Target, the CRISPR-associated endoribonuclease Cas2 from bacteria: MLLVAYDISNNKLRTKFAKFLEKFGGRLQYSVFEITNSKRVLDIVLAEIEGEFADRFAQTDSIIIFNMSKQCKMTKFGYAKNSDEDLIII

Starting antibody Fv: VH: EVQLVQSGAEVKKPGESLKISCKGSGYKFKFYYLGWVRQMPGKGLEWMGDILALRNSTYYSEKFKVQVTISADKSISTAYLQWSSLKASDTAMYYCARGYTLILEAYAYWGQGTLVTVSS VL: DIVMTQTPLSLSVTPGQPASISCRSSQSDLNLRRLNRLHWYLQKPGQSPQLLIYEMSNRAEGVPDRFSGSGSGTDFTLKISRVEAEDVGVYYCMQLNGDSFTFGQGTKVEIK

In silico complex, binder last:
């Protein structure tokens, strides 16, 4: 899977990005998403970031995408949507 | 205004090569998937594949992945569909199409079509 | 490589009457958790296809509200509340599943 973490200061831009990511996966935390790891999904995400978001970033804004191996285990505490007891890597 | 303009009709013989084009204008060409759709005479629509020029990423229908090559030249905002050796069964109308938004592959914009006729 | 099955393949409708077209995919979209990437197109005689409905239920720009789309899972429906003469043509569903789009076979709509 892909783990997408972001820090976007503008509220409208942040909301737009979250709604975009929801099309490919689910929210793990306020600014952390788990999305489908396919070549097509990654291509779409990178094109959208470069085409619609990168020009609008403040200097403090960032998006980080982690390509998680199948050996990665995620453990969740609290009200996480995917409760499979694995370690969460942020 | 978004426009897709395709190259003109082609009459070819079996075994000949062919490269048809689709030029996009009125949008940032490299950030949108551009797809190719075949329609054989009297038949329905068939998705052949698409390309994202930004990353030079191509995707093919299983049916077409060894029959055609999809490419693009982002410097001139043009996508291509090509055959190395045409067959009579390649006689069809070929459309290019672009998604509605960056993330929607719903084809909202269509070229006028390129009629390819392959006969001996 | 999914199969999109449309029913009926042909439909003859009295003007002003409703019409309904079904589309079934052979499997669920495995690349999307929350969106149906099911789209509907109309190809009028002698024309390029045009987008009617995108993402199952959203009308494309300029599409009259007599067209509506619905569905879930693998079963989808396009409805025309009152068929008009300009609605004649072939209707196609299309879905992205995996890395590939697939069209249905088409449904020809004619006026009686």
């Amino acid at each position: 899977m892909l783990l997408v973490a972001y820090d976007i200061s503008n509220n409208k831009l942040r909301t737009k990005f979250a709604k975009f990511l929801e099309k490919f996966g689910g929210r793990l935390q306020y600014s952390v998403f788990e999305i489908t790891n396919s070549k097509r999904v990654l291509d779409i995400v990178l094109a959208e970031i470069e085409g619609e978001f990168a020009d609008r970033f403040a200097q403090t804004d960032s998006i980080i995408i982690f390509n998680m191996s199948k050996q990665c285990k995620m453990t969740k505490f609290g009200y996480a949507k995917n409760s499979d007891e694995d370690l969460i890597i942020i | 205004e978004v426009q897709l303009v395709q190259s003109g009709a082609e009459v070819k013989k079996p075994g000949e090569s062919l490269k048809i084009s689709c030029k996009g204008s009125g949008y940032k060409f490299k950030f949108y998937y551009l797809g190719w759709v075949r329609q054989m005479p009297g038949k329905g629509l068939e998705w052949m594949g698409d390309i994202l020029a930004l990353r030079n990423s191509t995707y093919y229908s299983e049916k077409f992945k060894v029959q055609v090559t999809i490419s693009a030249d982002k410097s001139i905002s043009t996508a291509y569909l090509q055959w190395s050796s045409l067959k009579a069964s390649d006689t069809a109308m070929y459309y290019c199409a672009r998604g509605y938004t960056l993330i929607l592959e719903a084809y909202a914009y269509w070229g006028q079509g390129t009629l390819v006729t392959v006969s001996s | 490589d999914i199969v999109m099955t449309q029913t009926p393949l042909s439909l003859s409708v009295t003007p002003g009457q409703p019409a309904s077209i079904s589309c079934r995919s052979s499997q669920s979209d495995l690349n999307l958790r929350r969106l149906n990437r099911l789209h509907w197109y109309l190809q009028k005689p002698g024309q390029s296809p045009q987008l009617l409905i995108y993402e199952m239920s959203n009308r494309a720009e300029g599409v009259p509200d007599r067209f509506s789309g619905s569905g879930s899972g693998t079963d989808f429906t396009l409805k025309i509340s009152r068929v008009e003469a300009e609605d004649v043509g072939v209707y196609y569903c299309m879905q992205l599943n995996g890395d590939s789009f697939t069209f249905g076979q088409g449904t020809k709509v004619e006026i009686k």

The site was mostly helical, with K39, R40 and D43 in a charged cluster, a stretch from I44 to G51 beside it, and a patch spanning F20 to G26. Binder residues carry H: or L: for the heavy or light chain, target residues have no prefix, and numbering is sequential along each chain. Nothing was measured experimentally: the structures were predicted, and each effect was judged from the computed interface.

The mutant bearing H:F31H and L:R34N was predicted to perform much like the starting design, which remained the parent sequence. Histidine lay against E50 and G51 as phenylalanine had. L:R34 had only grazed G25 and G26, while asparagine hydrogen-bonded to the E22 backbone and rested on K23. These new contacts brought no evident net gain.

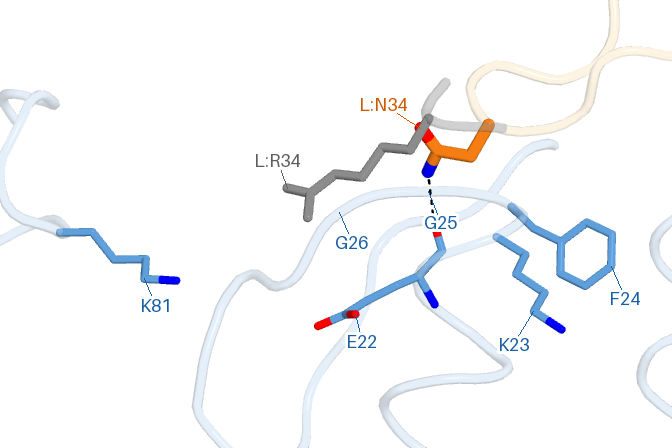
L:R34N near target residues E22, K23, G25 and G26, with the old side chain gray, the new one orange and the target's residues blue. These views use one predicted model apiece and draw its polar contacts as dashes; the text counts only contacts that most of the models share.

With H:D50T, L:N31F and L:D99R, engagement with the target was expected to be severely impaired. In the parent sequence, H:D50 formed a salt bridge with R40, L:D99 made a backbone hydrogen bond to it, and L:N31 had no consistent partner. The mutant could not be placed reliably. Removing two acids and adding a positive charge near R40 was a plausible cause.

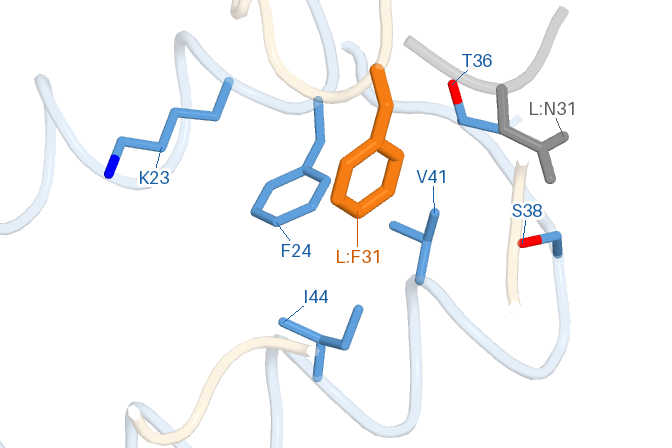
L:N31F, laid onto the pose of the parent sequence, near F24, T36, S38 and V41.

For the L:R34Y, L:L35I and L:R37L mutant, predicted binding strength stayed about the same, and the parent sequence was kept. Tyrosine settled against F24 and G25, replacing arginine's faint contacts. Isoleucine took over leucine's contact with K23, and position L:37 had no lasting contact in either form.

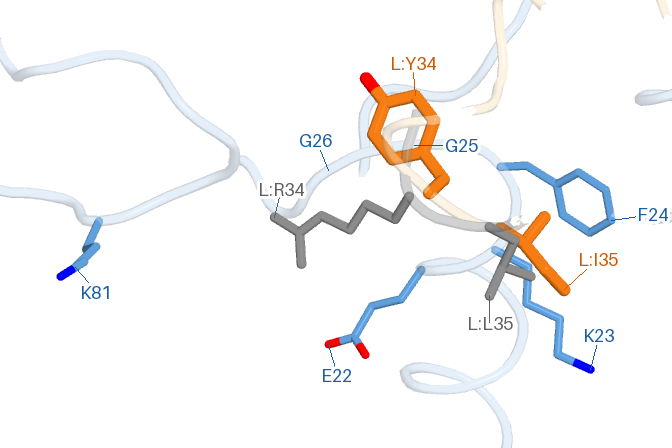
L:R34Y and L:L35I beside K23, F24 and G25.

Relative to the parent sequence, L:R33D with L:R34L seemed to disfavor the modelled complex. L:R33 had leaned on G25, but aspartate found no regular partner. Leucine at L:34 reached F24. Since that position had already tolerated two quite different residues, the short, acidic L:D33 was the likelier cause, though it was not tested alone.

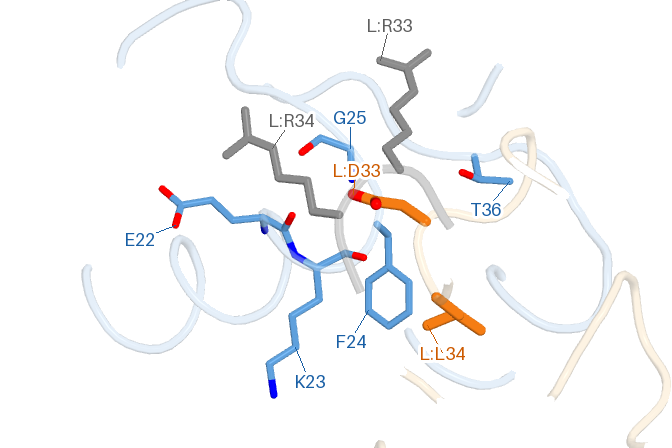
L:R34L and L:R33D near K23, F24 and G25, with the old binder laid onto the new pose.

The binder carrying H:Y33H, H:R55F and H:S57K underperformed the parent sequence in the prediction. H:Y33 had covered R40 and I44, which the smaller histidine only skimmed. Phenylalanine at H:55 kept contact with L46 but gave up arginine's salt bridge to D43, while lysine at H:57 formed one in place of serine's hydrogen bond. With D43 still paired, thinner packing at H:33 may have mattered.

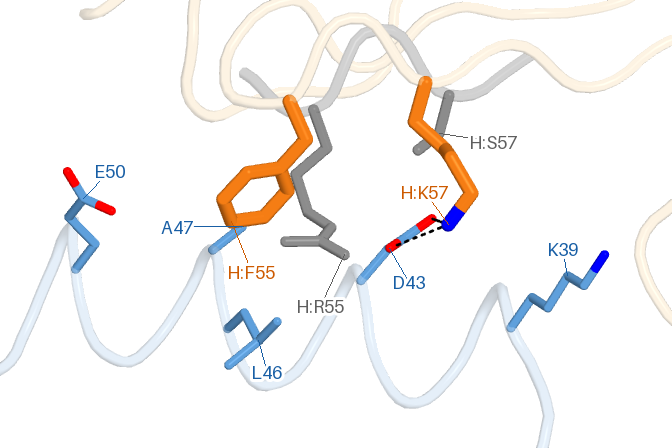
H:R55F and H:S57K around D43 and L46.

Once the binder took on H:E105Q and L:R33K, its predicted engagement was enhanced, and both mutations entered the parent sequence. H:E105 had merely brushed R40 and I44, whereas glutamine hydrogen-bonded to R40. Lysine at L:33 exchanged arginine's packing on G25 for glancing contact with G25 and D84. A neutral amide may have suited an arginine already paired with H:D50 better than a second acid did, but the two mutations were not separated.

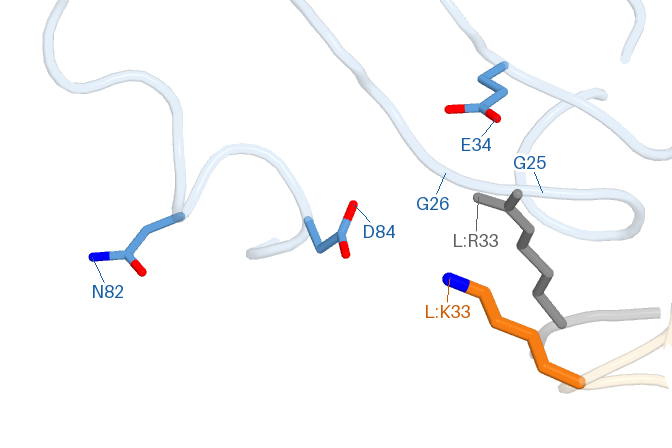
L:R33K near G25, G26 and D84.

For the H:Y33Q and H:D50I mutant, computed binding strength shrank sharply. The mutations removed both the ring that lay over R40 and I44 and the acid that paired with R40. No trustworthy arrangement of the complex emerged, so the new contacts were unknown, but the result again suggested a dependence on the residues surrounding R40.

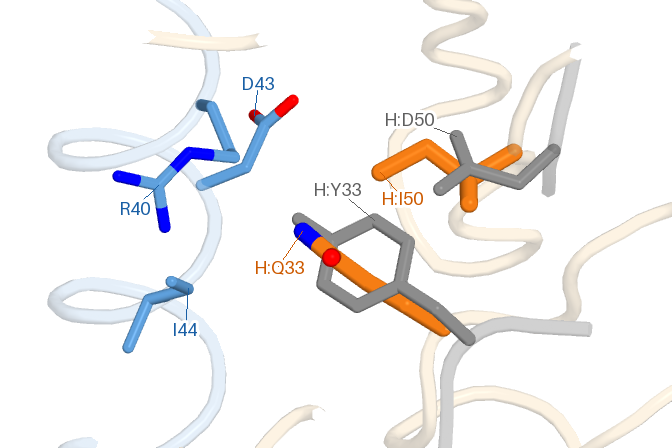
H:Y33Q and H:D50I with R40, D43 and I44.

Compared with the parent sequence, H:I103V, L:N31L and L:L32Q appeared to favor complex formation in the model, and all three were carried forward. Valine retained isoleucine's contacts with F20 and F24. Leucine at L:31 traded a backbone hydrogen bond to T36 for packing against F24 and T36, and glutamine at L:32 lost a marginal contact with T36. Nearby, L:R34 came to rest on K23 and G25. Fuller nonpolar cover of F24 was one possible reason for the gain.

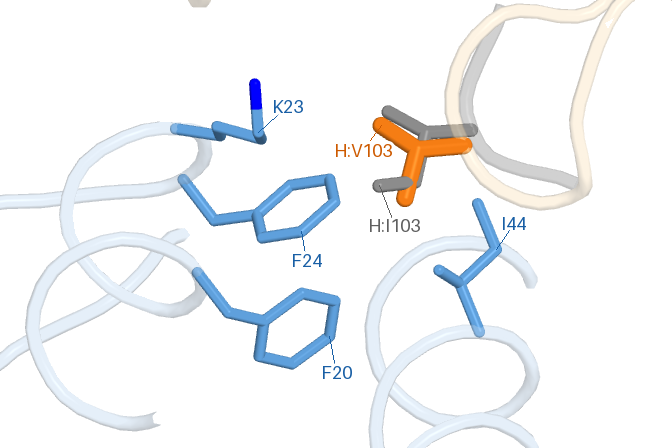
H:I103V beside F20, K23 and F24.

The mutant with H:Y33E, H:Y59D and H:Q105Y was predicted to fall far short of the parent sequence. It gained salt bridges, from H:E33 to R40 and from H:D59 to K39 and R40, but lost the hydrogen bonds that both tyrosines had made to D43. Tyrosine at H:105 lay against F24 and I44 instead of bonding to R40, and packing by H:L102, L:L31 and L:R34 thinned. Added charge pairing apparently could not make up for the lost packing and hydrogen bonds.

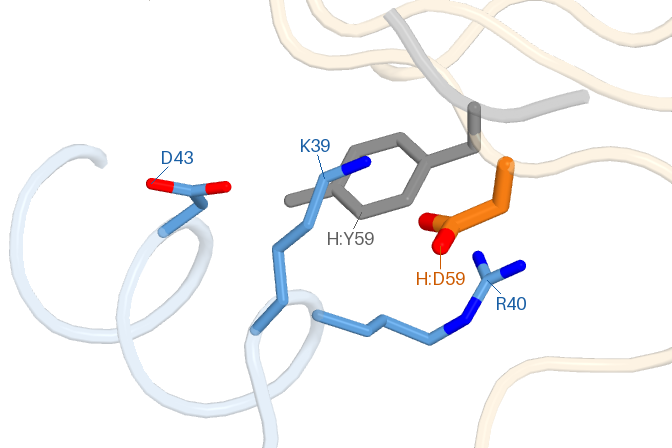
H:Y59D facing K39, R40 and D43.

With H:F31L and L:L96E, engagement was expected to be greatly weakened. Phenylalanine had sat against G51, while leucine scarcely reached A47 and G51. L:L96 had flanked R40, yet glutamate made no stable contact despite its complementary charge. The H:Q105 hydrogen bond to R40 also disappeared, as did some light-chain packing on K23 and F24. This side of R40 seemed to prefer a nonpolar neighbor.

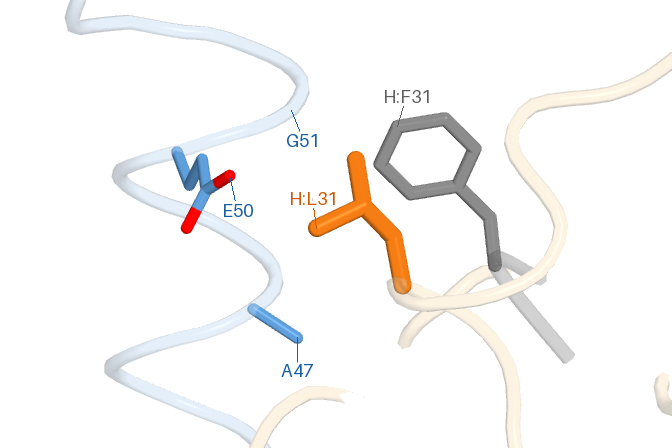
H:F31L near A47, E50 and G51.

For the H:Y33F and H:R55Y mutant, predicted binding strength grew, and it became the parent sequence. Phenylalanine still covered R40 and I44, although the hydrogen bond to D43 was gone. Tyrosine at H:55 gave up the D43 salt bridge, kept the packing on L46 and A47, and hydrogen-bonded to their backbones and to E50. L:L35 also gained contact with F24. The ring at H:33 thus appeared more important than its hydroxyl, and the new bonds along the helix may have outweighed the lost charge pair.

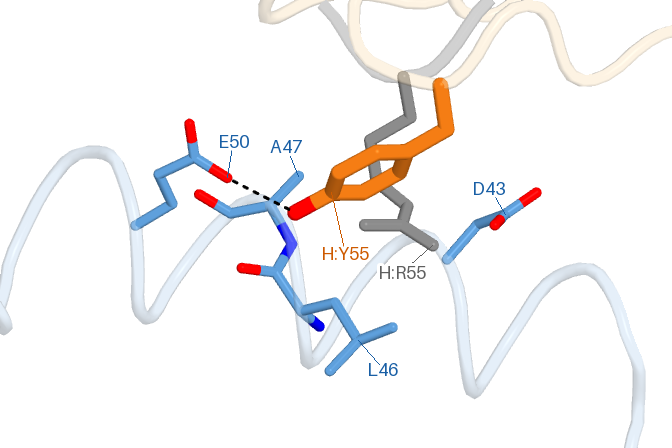
H:R55Y alongside D43, L46, A47 and E50.

Against this parent sequence, H:L54D, H:Y59Q and H:L102N seemed to strongly disfavor the modelled complex. Aspartate put a negative charge near E50, where leucine had lain across A47 and E50. Glutamine only grazed K39 and R40, losing tyrosine's hydrogen bonds to their backbones and to D43. Asparagine kept little of leucine's contact with I44, A47 and E48, and H:Y55 lost its backbone bonds. Repulsion and poorer packing probably both contributed.

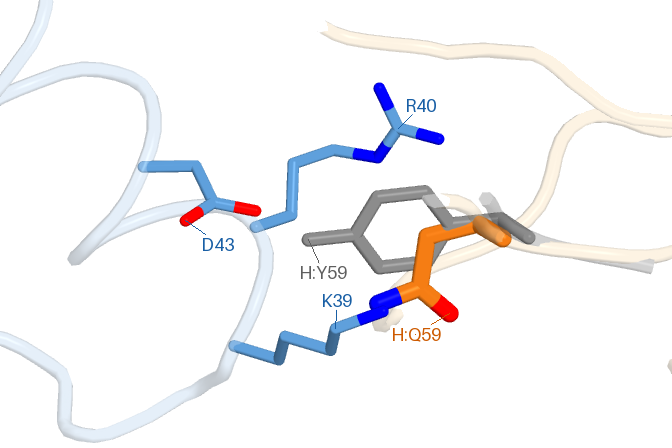
H:Y59Q beside K39, R40 and D43.

The binder bearing H:D50W and L:D99E was computed to underperform the parent sequence by a wide margin. Tryptophan pressed against K39 and R40 but could not replace the salt bridge. Glutamate at L:99 bonded to the K39 and R40 backbones without keeping aspartate's hydrogen bond to S38. H:Y59 lost its hold on those same backbones, perhaps displaced by the bulkier residues.

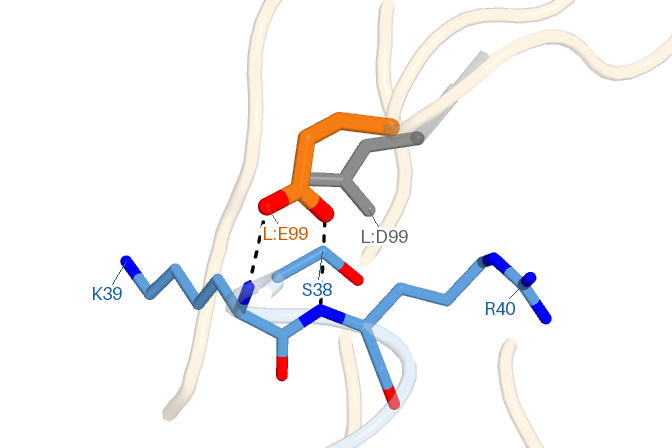
L:D99E next to S38, K39 and R40.

On taking on L:L35A and L:D99Y, the binder was predicted to engage the target less well. Alanine lost leucine's contact with F24, presumably for lack of reach. Tyrosine kept a backbone hydrogen bond to R40 but none of aspartate's other contacts, including the bond to S38. Packing of L:L31 on F24, L:R34 on G25 and L:L96 on R40 also lapsed, suggesting a wider loosening of the light chain's hold.

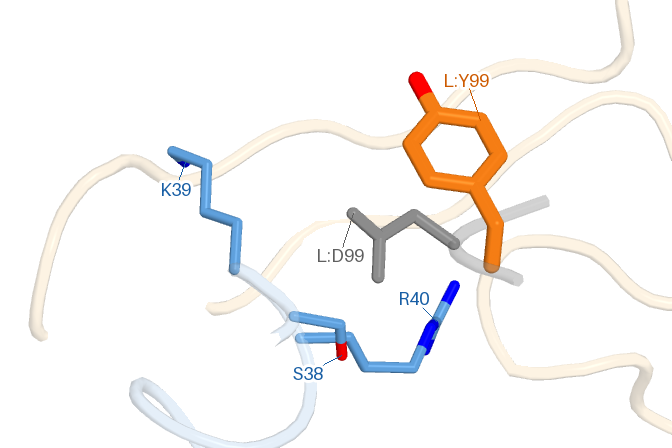
L:D99Y with S38, K39 and R40.

For the H:Y55T and L:R34G mutant, modelled binding strength declined. Threonine touched and hydrogen-bonded to D43, in place of tyrosine's contacts with L46, A47 and E50. Glycine lost arginine's packing on K23 and G25 and its bond to the G25 backbone. A new salt bridge from H:K30 to E50 evidently did not offset these losses and the reduced packing of H:L54, H:L102 and L:L31.

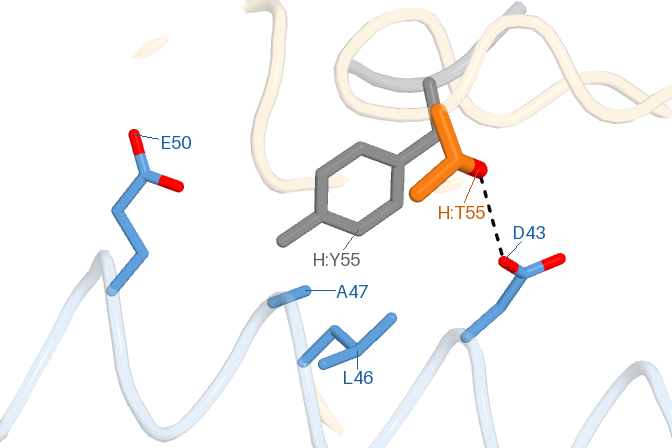
H:Y55T near D43, L46, A47 and E50.

The best design combined H:Y33F, H:R55Y, H:I103V, H:E105Q, L:N31L, L:L32Q and L:R33K. It was predicted to bind far better than the starting antibody, with a confidently modelled interface.

Final sequence: VH: EVQLVQSGAEVKKPGESLKISCKGSGYKFKFYFLGWVRQMPGKGLEWMGDILALYNSTYYSEKFKVQVTISADKSISTAYLQWSSLKASDTAMYYCARGYTLVLQAYAYWGQGTLVTVSS VL: DIVMTQTPLSLSVTPGQPASISCRSSQSDLLQKRLNRLHWYLQKPGQSPQLLIYEMSNRAEGVPDRFSGSGSGTDFTLKISRVEAEDVGVYYCMQLNGDSFTFGQGTKVEIK

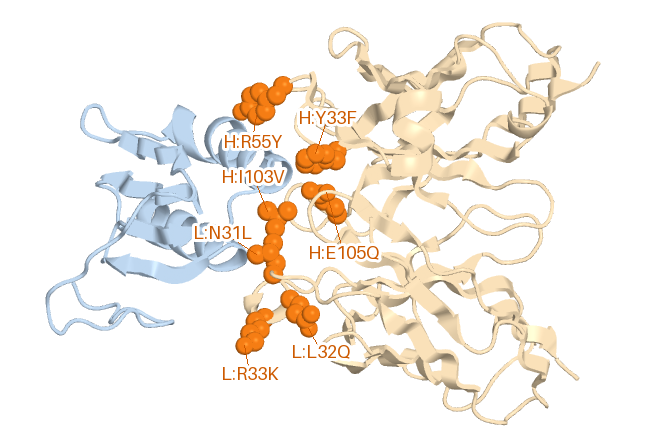
The whole final complex, with the target pale blue, the binder pale orange and the side chains that differ from the start as orange spheres.

Above all, the predictions favored a binder that surrounded R40 with mixed chemistry: an aspartate at H:50 for the salt bridge, a six-membered aromatic ring at H:33, an amide at H:105 and a leucine at L:96. They also favored tyrosine at H:59, linking the K39 and R40 backbones with D43, and aspartate at L:99, reaching S38 and R40. Along I44 to G51, they preferred leucines at H:54 and H:102, tyrosine at H:55 and a ring at H:31. Around F20 and F24, they preferred aliphatic side chains at H:103, L:31 and L:35.

Every mutant that replaced H:D50 fared far worse, as did those with acids at H:33, H:54, H:59 or L:96, even where new salt bridges formed. Very small side chains at H:55, L:34 and L:35 also accompanied predicted losses, although L:34 tolerated asparagine and tyrosine in the starting design. Because mutations always came in groups, each of these single-position preferences remained an inference.